The target is a META domain-containing protein from Alphaproteobacteria: MQEGEWKVVSLGGQNVVTGSPATLLFSEDGQVSGNASCNRLVASYTVRGSEISITPGGTTMMMCPPELMEQEQKMMGLLQAVDTYRIDESGALVLGREAGKQIIARR

The starting binder is an antibody Fv: VH: EVQLVESGPSLVKPSQTLSLTCSVTGDSVTSYYWNWIRKFPGNKLEFMGYIMLNGYTYYKPSLKSRISITRDTSKNQYFLQLNSVTAEDTATYYCARIEHKKEGGTTYGKYWGQGTSVTVSS VL: DIQMTQTTSSLSASLGDGITISCRASQDISNYVNWYQQKPDGTVKLLIYYASRLQSGVPSRFSGSGSGTDYSLTISNLEQEDIATYFCQQSDLSPLTFGGGTKLEIK

This is the structural model for those sequences.
């Protein structure tokens, strides 16, 4: 999970918009950073086994086209809500248990 | 010239909802970040949240469970609702427009209302 | 949240003097700091944005400086109309946060 940048491909069971810049990077010091679809995000996280808790720290205040702003709101809501993580058979990062409330990202 | 004017009650009882209106002249409320900011007794300022171009809202996390910011584009107004108020919500409330300058990537509050004083007391 | 600290809560000075108000951020904010003047009647006016850029219509006796975590507002040749409370505010990451304010009195 902590090795390299994850490109977000799906949010809540829906593919990200074409050309989406959304990314996540998990550091060993308990921080997650990246692009929340428009704005730079910072957050903290903790992991215990397969359990994860992400606490948002903030975003910048840029303005992007509406579909990226809507995607960002969804992504930030999901990040705060996810409670598990796993790496699936294809090598994808899957955050969250419920298919309609997951974040899926790839390297 | 852009002007913002706050209006609403000056006294609200605990557990009720505080409702404030910001009336905007000289620009459309659909153009920028439209904010609510409050100043407590003792001069502490707190950013509360904003509404922007496509109706997207952001709320300070500590207020998220009880705040709502909405707009009425036909009247060029935006609104604050703060539920379940207590004496700790006693403050002067400001509406403000925050601009984003693409060059340099910075945001700042260029236009502020005069502020409206709200007391929460039984 | 990024904490903004103005250690001086009040200041007295004479007409014609120069003063400097300091503001410290809890982390590097890359010059994303603004300065506001709040007059006794409650009206608020932007003075300085992006650490050092003077807002249009603000007298040149106001200036801003600093970098990293340490920022300052300087007012030269104080005039009676400068009686106000001065706030710094970071605009790097949401939520936007303000310093505690510095009240300026003219003796």
């Amino acid at each position: 999970m902590q090795e390299g940048e994850w490109k977000v491909v799906s949010l809540g069971g829906q593919n990200v918009v074409t050309g989406s810049p959304a990314t996540l990077l998990f550091s060993e010091d308990g921080q997650v950073s990246g692009n929340a679809s428009c704005n730079r995000l910072v957050a903290s996280y903790t992991v215990r086994g397969s359990e994860i808790s992400i606490t948002p720290g903030g975003t910048t205040m840029m303005m992007c086209p509406p579909e990226l702003m809507e995607q960002e709101q969804k992504m930030m809501g999901l990040l705060q809500a996810v409670d598990t993580y796993r790496i699936d058979e294809s090598g994808a990062l899957v955050l969250g248990r419920e298919a309609g409330k997951q974040i899926i990202a790839r390297r | 010239e852009v002007q913002l004017v706050e209006s609403g009650p000056s006294l609200v009882k605990p557990s009720q909802t505080l409702s404030l209106t910001c009336s905007v002249t000289g620009d459309s409320v659909t153009s920028y970040y439209w904010n609510w900011i409050r100043k407590f007794p003792g001069n502490k300022l707190e950013f509360m949240g904003y509404i922007m171009l496509n109706g997207y809202t952001y709320y300070k996390p500590s207020l998220k469970s009880r705040i709502s910011i909405t707009r009425d584009t036909s009247k060029n107004q935006y609104f604050l609702q703060l539920n379940s108020v207590t004496a700790e919500d006693t403050a002067t409330y400001y509406c403000a427009r925050i601009e984003h300058k693409k060059e340099g990537g910075t945001t700042y509050g260029k236009y502020w209302g005069q502020g409206t004083s709200v007391t929460v007391s039984s | 949240d990024i904490q903004m600290t103005q250690t001086t809560s009040s200041l007295s000075a004479s007409l014609g003097d120069g003063i400097t108000i300091s503001c410290r951020a809890s982390q590097d904010i890359s010059n994303y700091v603004n300065w506001y003047q709040q007059k006794p009647d409650g009206t608020v006016k932007l003075l300085i944005y992006y650490a050092s850029r003077l807002q249009s219509g603000v007298p040149s006796r106001f200036s801003g400086s600093g970098s990293g975590t340490d920022y300052s507002l300087t007012i030269s040749n104080l005039e009676q109309e400068d009686i106000a409370t001065y706030f710094c505010q970071q605009s790097d990451l949401s939520p936007l946060t303000f310093g505690g304010g510095t009240k300026l009195e003219i003796k």

The site centres on the target loop bearing Met61, Met62 and Met63, flanked by strands carrying Arg40, Val42 and Thr59 and a helix carrying Pro66, Met69, Glu70, Glu72 and Gln73. The heavy chain meets the loop and helix, while the light chain meets the loop and strands. Antibody residues are marked heavy or light, unmarked residues are the target's, and numbering runs sequentially along each chain. All structures and binding effects here are computed, not measured.

With the starting design as the current lead, what happens on changing heavy Tyr32 to Gln, light Asp92 to Glu and light Ser94 to Glu? Predicted binding is weaker. In the lead's CDR-L3, light Asp92 forms a salt bridge with Arg40 and light Ser94 hydrogen-bonds to Thr59, while heavy Tyr32 in CDR-H1 only grazes Met63. The mutant cannot be placed reliably, but the longer glutamates may fit those close polar contacts poorly.

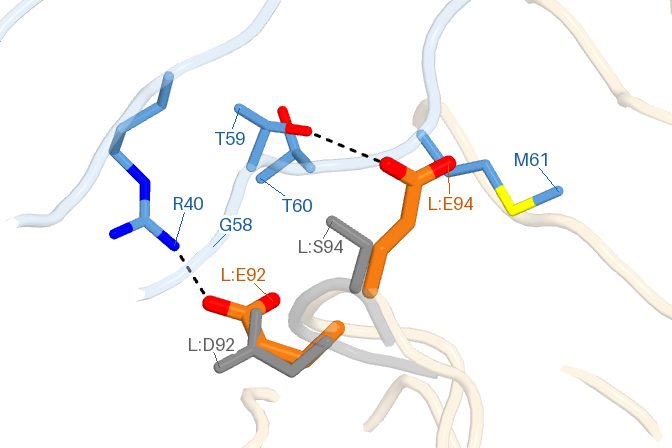
Light Asp92 to Glu and light Ser94 to Glu near Arg40 and Thr59, with old side chains gray, new ones orange and target residues blue. Each close-up shows one of several predicted models, with close polar atoms joined by dashes; the text counts only contacts that most of the models share.

How does light Leu93 to Tyr, in CDR-L3, fare alone? It is predicted to be harmful. The leucine rests against Thr59 and Thr60. A rigid phenol ring may be too bulky there, though the mutant's position is too uncertain to show this.

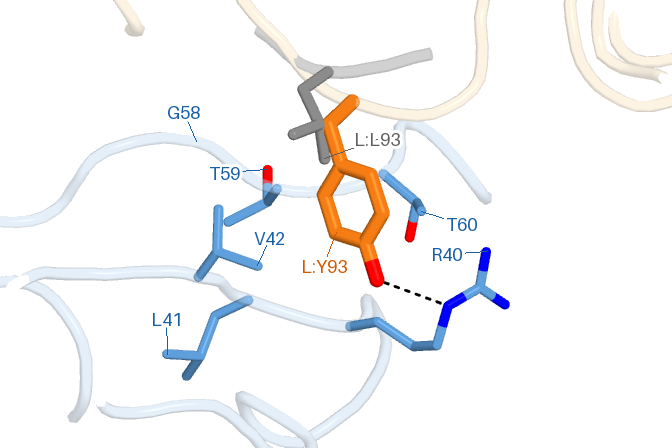
Light Leu93 to Tyr near Arg40, Val42, Thr59 and Thr60.

What about heavy Tyr50 to Arg, in CDR-H2? The mutant is predicted to bind more weakly. The tyrosine lies against Met61, and no dependable structure emerges with arginine. A charged group is probably a poorer partner for methionine than an aromatic face.

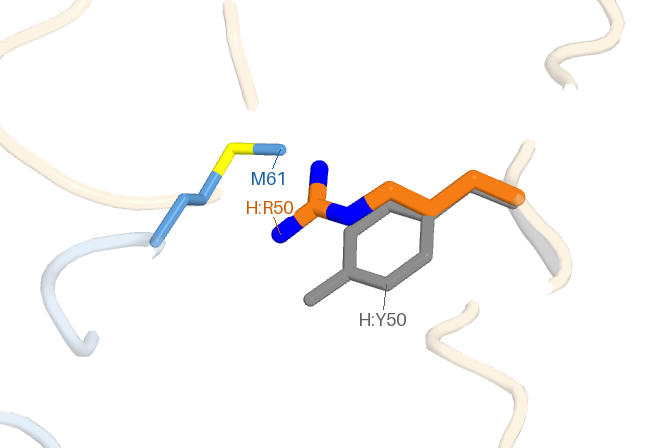
Heavy Tyr50 to Arg beside Met61, overlaid on the earlier design's pose.

What does heavy Met52 to Lys do in the same loop? It is predicted to be helpful, and this mutant becomes the current lead. The methionine leans on Met69, whereas the lysine forms a salt bridge with Glu72, a plausible source of the gain. Nearby, heavy Tyr33 adds a hydrogen bond to Asn39 and contact with Met62, and heavy Leu53 now reaches Met69.

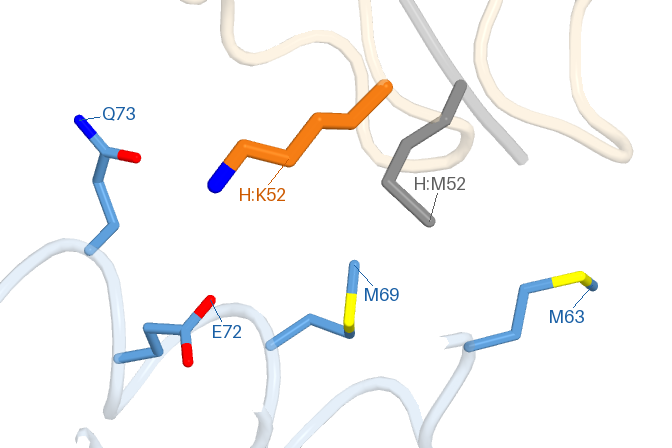
Heavy Met52 to Lys near Met69, Glu72 and Gln73.

Where does combining heavy Tyr33 to Arg, heavy Tyr56 to Trp and heavy Tyr58 to Thr take the design? Predicted binding is much weaker. Heavy Tyr33, in CDR-H1, nestles against Met61 and Met62 and hydrogen-bonds to Asn39 and the Met62 backbone. In CDR-H2, heavy Tyr56 meets Gln73 and heavy Tyr58 skims Gly57. The new contacts are uncertain, and losing the central ring at heavy 33 is only one possible cause.

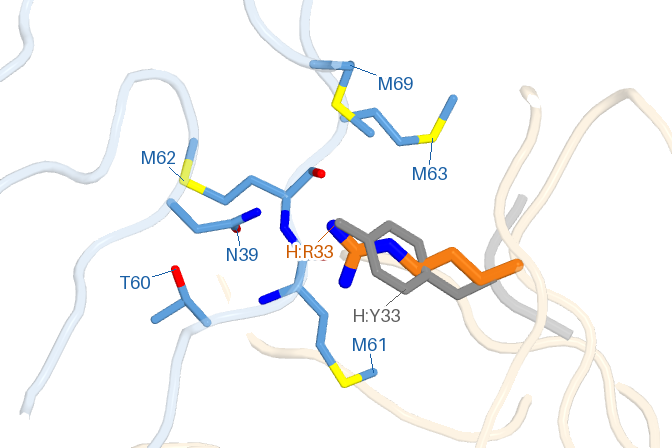
Heavy Tyr33 to Arg near Asn39, Met61 and Met62, overlaid on the earlier design's pose.

And heavy Tyr33 to Gln, with heavy Tyr50 to Phe and light Asp92 to Tyr? This set is predicted to be very harmful. It yields no trustworthy structure, but it alters two partners of Met61 and removes the charge that pairs with Arg40. Phenylalanine at least keeps a ring, so the other two mutations seem likelier causes.

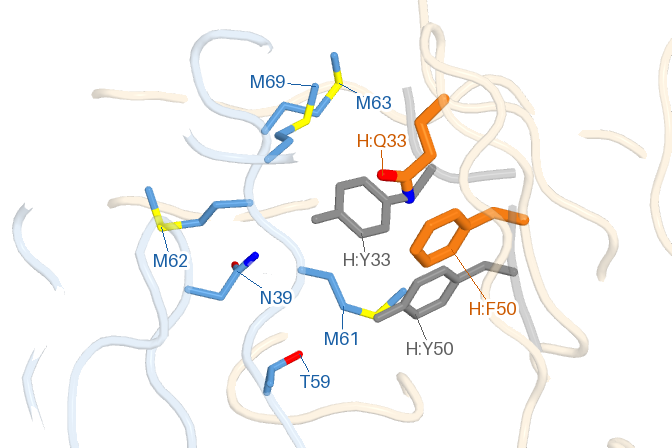
Heavy Tyr33 to Gln and heavy Tyr50 to Phe around Asn39, Met61 and Met62.

What comes of light Leu93 to Phe? Binding is predicted to weaken. The lead's leucine touches Val42 and Thr59, and phenylalanine keeps both while adding Arg40 and Thr60, so the contacts do not explain the loss. Together with the tyrosine mutant, this suggests that aromatic rings fit this position less well.

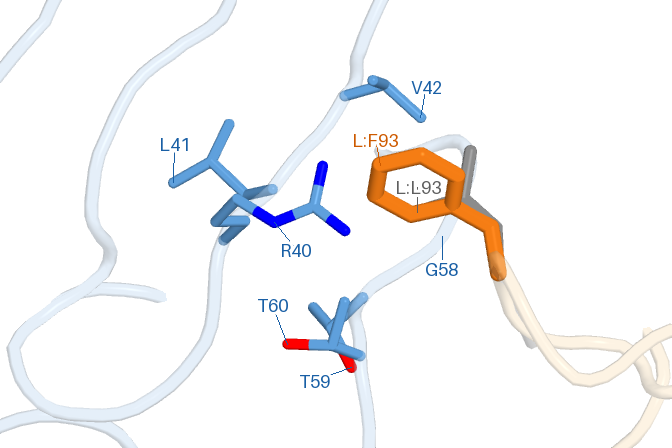
Light Leu93 to Phe among Arg40, Val42, Thr59 and Thr60.

How do heavy Asn54 to Asp and light Ser94 to Lys work together? They make predicted binding much weaker. Heavy Asn54 sits at the edge of Met69 and Glu70, where aspartate could be repelled by the glutamate. Light Ser94 bonds to the Thr59 backbone, an arrangement a long lysine could disturb. Without a reliable model of the mutant, both ideas remain conjecture.

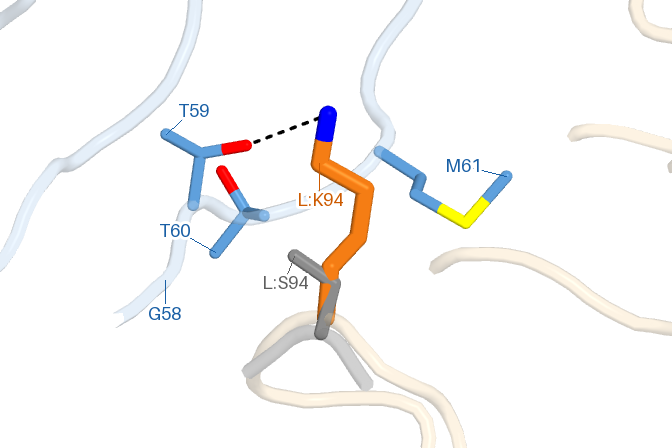
Light Ser94 to Lys beside Gly58, Thr59 and Thr60.

What follows from heavy Tyr32 to Gly, heavy Leu53 to Phe and heavy Asn54 to Lys? Predicted binding is much stronger, and all three pass into the current lead. Glycine gives up most of the tyrosine's contact with Met63. In CDR-H2, where leucine touches Met63 and Met69, phenylalanine lies along Pro66, Met69 and Glu70, and the lysine turns a glancing contact into a salt bridge with Glu70. A better match to the helix in shape and charge probably contributes, although no mutation is tested alone.

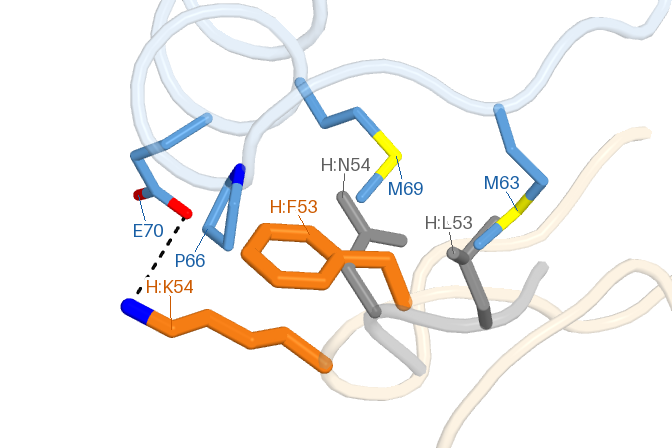
Heavy Leu53 to Phe and heavy Asn54 to Lys near Pro66, Met69 and Glu70.

In CDR-H3, what is the effect of heavy Gly104 to Asp with heavy Thr107 to Pro? The pair is predicted to be helpful and joins the current lead. Neither position holds a steady target contact just before or after the change. Elsewhere, heavy Lys102 gains contact with Met63 and heavy Tyr56 with Glu70. Replacing glycine and introducing proline both restrict a backbone, so the benefit may come through loop shape.

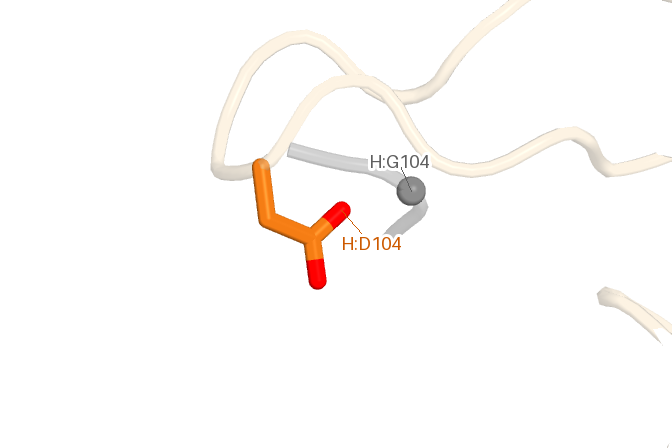
Heavy Gly104 to Asp in superimposed binders, with no target residue near enough to draw.

What if the mutations are heavy Tyr33 to Met, heavy Lys102 to Asn and light Ser94 to Gly? Much weaker binding is predicted. The new methionine touches Met61 and Met63 but lacks the tyrosine's hydrogen bonds to Asn39 and Met62. The asparagine leaves Met63 and only brushes Met62, and glycine keeps just the backbone-to-backbone bond with Thr59. Heavy His100 gains a backbone bond to Met63 but loses contact with Thr60. The missing hydroxyls may account for part of the cost.

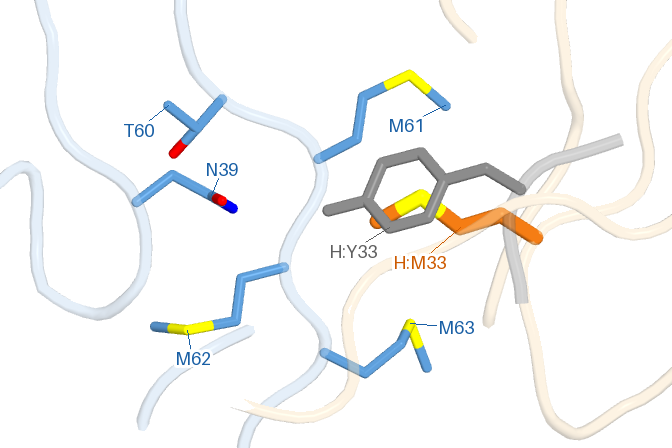
Heavy Tyr33 to Met near Asn39, Met61, Met62 and Met63.

How does the lead respond to heavy Gly32 to Tyr, heavy Phe53 to Val and heavy Lys54 to Asn? The combination is predicted to be very harmful. Tyrosine, like glycine, hardly reaches Met63. Valine touches Met63 and Met69 but misses Pro66 and Glu70, and asparagine trades the Glu70 salt bridge for a hydrogen bond to the Met69 backbone. Heavy Tyr56 also stops resting against Glu70, so a looser fit to the helix is a likely explanation.

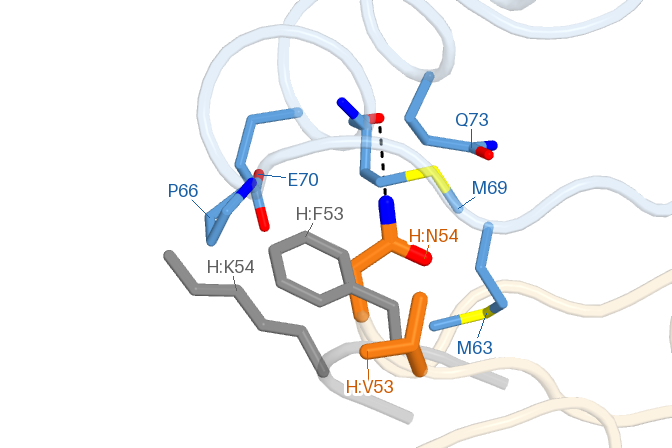
Heavy Phe53 to Val and heavy Lys54 to Asn near Met63, Pro66, Met69 and Glu70.

What about heavy Tyr33 to Ser, heavy Lys102 to Tyr and light Ser94 to Asn? This mutant's predicted binding is far weaker. The original residues engage Asn39, the methionine loop and Thr59, and their replacements cannot be located with confidence. Serine keeps a hydroxyl at heavy 33 but presumably lacks the reach and surface of tyrosine.

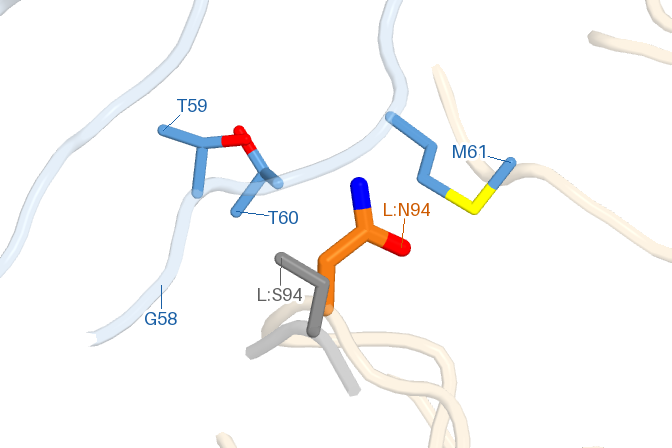
Light Ser94 to Asn beside Gly58, Thr59 and Thr60.

Taken alone, what does heavy Tyr56 to Gly do? It is predicted to be very harmful. The tyrosine hydrogen-bonds to Glu70 and lies across Glu70 and Gln73, while glycine retains only faint contact with Gln73. This single mutation points to the side chain as an important support against the helix, though added loop flexibility could also matter.

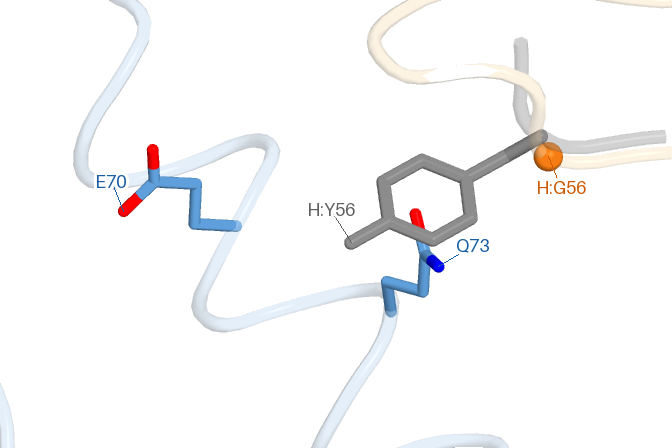
Heavy Tyr56 to Gly beside Glu70 and Gln73.

How do heavy Ser31 to Phe, heavy Phe53 to His and light Leu96 to Val fare? Predicted binding is weaker. Heavy 31, in CDR-H1, loses its marginal contact with Met63, as heavy Lys102 loses its closer one. Valine in CDR-L3 still meets Met61. Histidine keeps Met69 but not Pro66 or Glu70, suggesting that a smaller, more polar ring covers the helix less well.

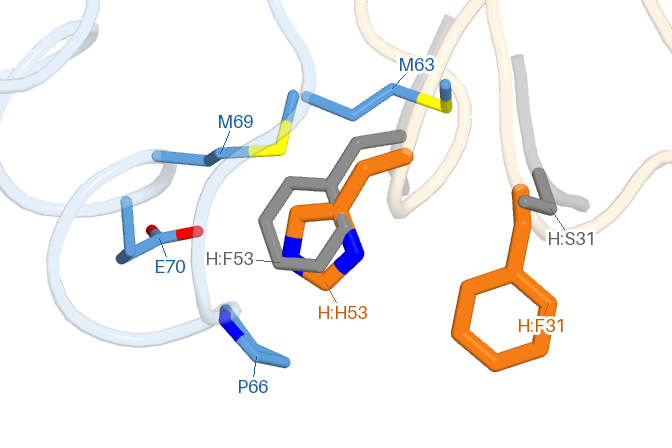
Heavy Phe53 to His and heavy Ser31 to Phe, shown with Met63, Pro66, Met69 and Glu70.

What results from heavy Tyr56 to Ser, heavy His100 to Phe and light Leu93 to Ser? The prediction is much weaker binding. In the lead, heavy His100 of CDR-H3 runs along Thr60, Met61 and Met62, sharing a backbone hydrogen bond with Met61. Heavy Tyr56 covers Glu70 and Gln73, and light Leu93 covers Arg40, Val42 and Thr59. The mutant's placement is unresolved, but small serines could leave both flanks exposed.

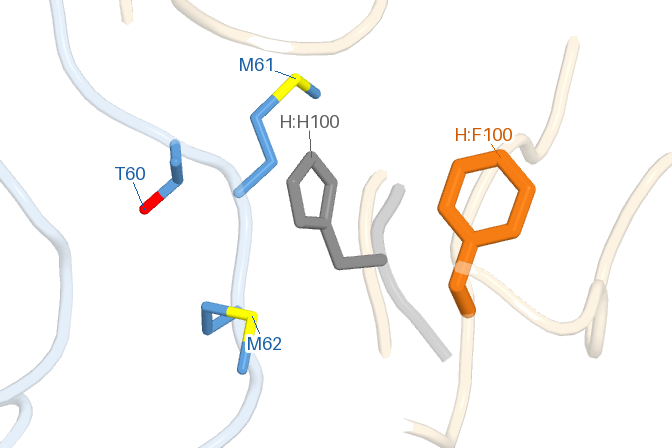
Heavy His100 to Phe near Thr60, Met61 and Met62, overlaid on the earlier design's pose.

The best design overall carries six mutations, all in the heavy chain: Tyr32 to Gly, Met52 to Lys, Leu53 to Phe, Asn54 to Lys, Gly104 to Asp and Thr107 to Pro. Its interface is modelled with confidence, and its predicted binding is much stronger than at the start.

Its sequence is: VH: EVQLVESGPSLVKPSQTLSLTCSVTGDSVTSGYWNWIRKFPGNKLEFMGYIKFKGYTYYKPSLKSRISITRDTSKNQYFLQLNSVTAEDTATYYCARIEHKKEDGTPYGKYWGQGTSVTVSS VL: DIQMTQTTSSLSASLGDGITISCRASQDISNYVNWYQQKPDGTVKLLIYYASRLQSGVPSRFSGSGSGTDYSLTISNLEQEDIATYFCQQSDLSPLTFGGGTKLEIK

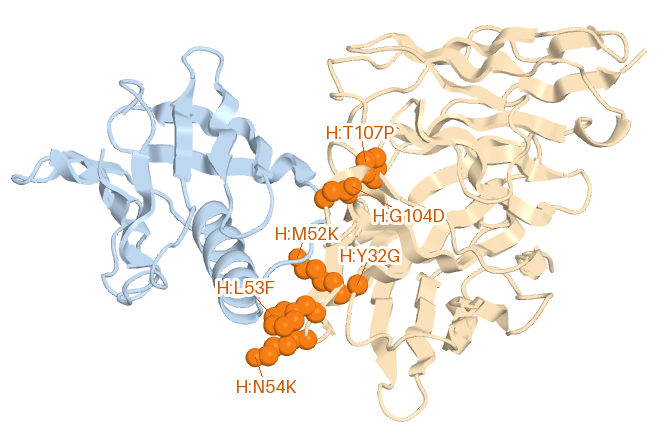
The whole final complex, with the target pale blue, the binder pale orange and side chains that differ from the start as orange spheres.

Against the target's helix, the predictions favor positive charges alongside aromatic rings: lysines at heavy 52 and 54 for Glu72 and Glu70, phenylalanine at heavy 53 over Pro66 and Met69, and tyrosine at heavy 56 across Glu70 and Gln73. Single mutations support the choices at heavy 52 and 56, while those at heavy 53 and 54 rest on combinations.

Around the methionine loop, they favor tyrosines at heavy 33 and 50, the former supplying hydrogen bonds as well as a ring, accompanied by heavy His100, heavy Lys102 and light Leu96. Along the strands, they favor keeping acidic light Asp92 for Arg40, aliphatic light Leu93, and small, polar light Ser94 for Thr59.

The clearest things to avoid are arginine at heavy 50, glycine at heavy 56, and phenylalanine or tyrosine at light 93. Every mutant that replaces heavy Tyr33, light Asp92 or light Ser94 is also predicted to bind more weakly, though always with other mutations present.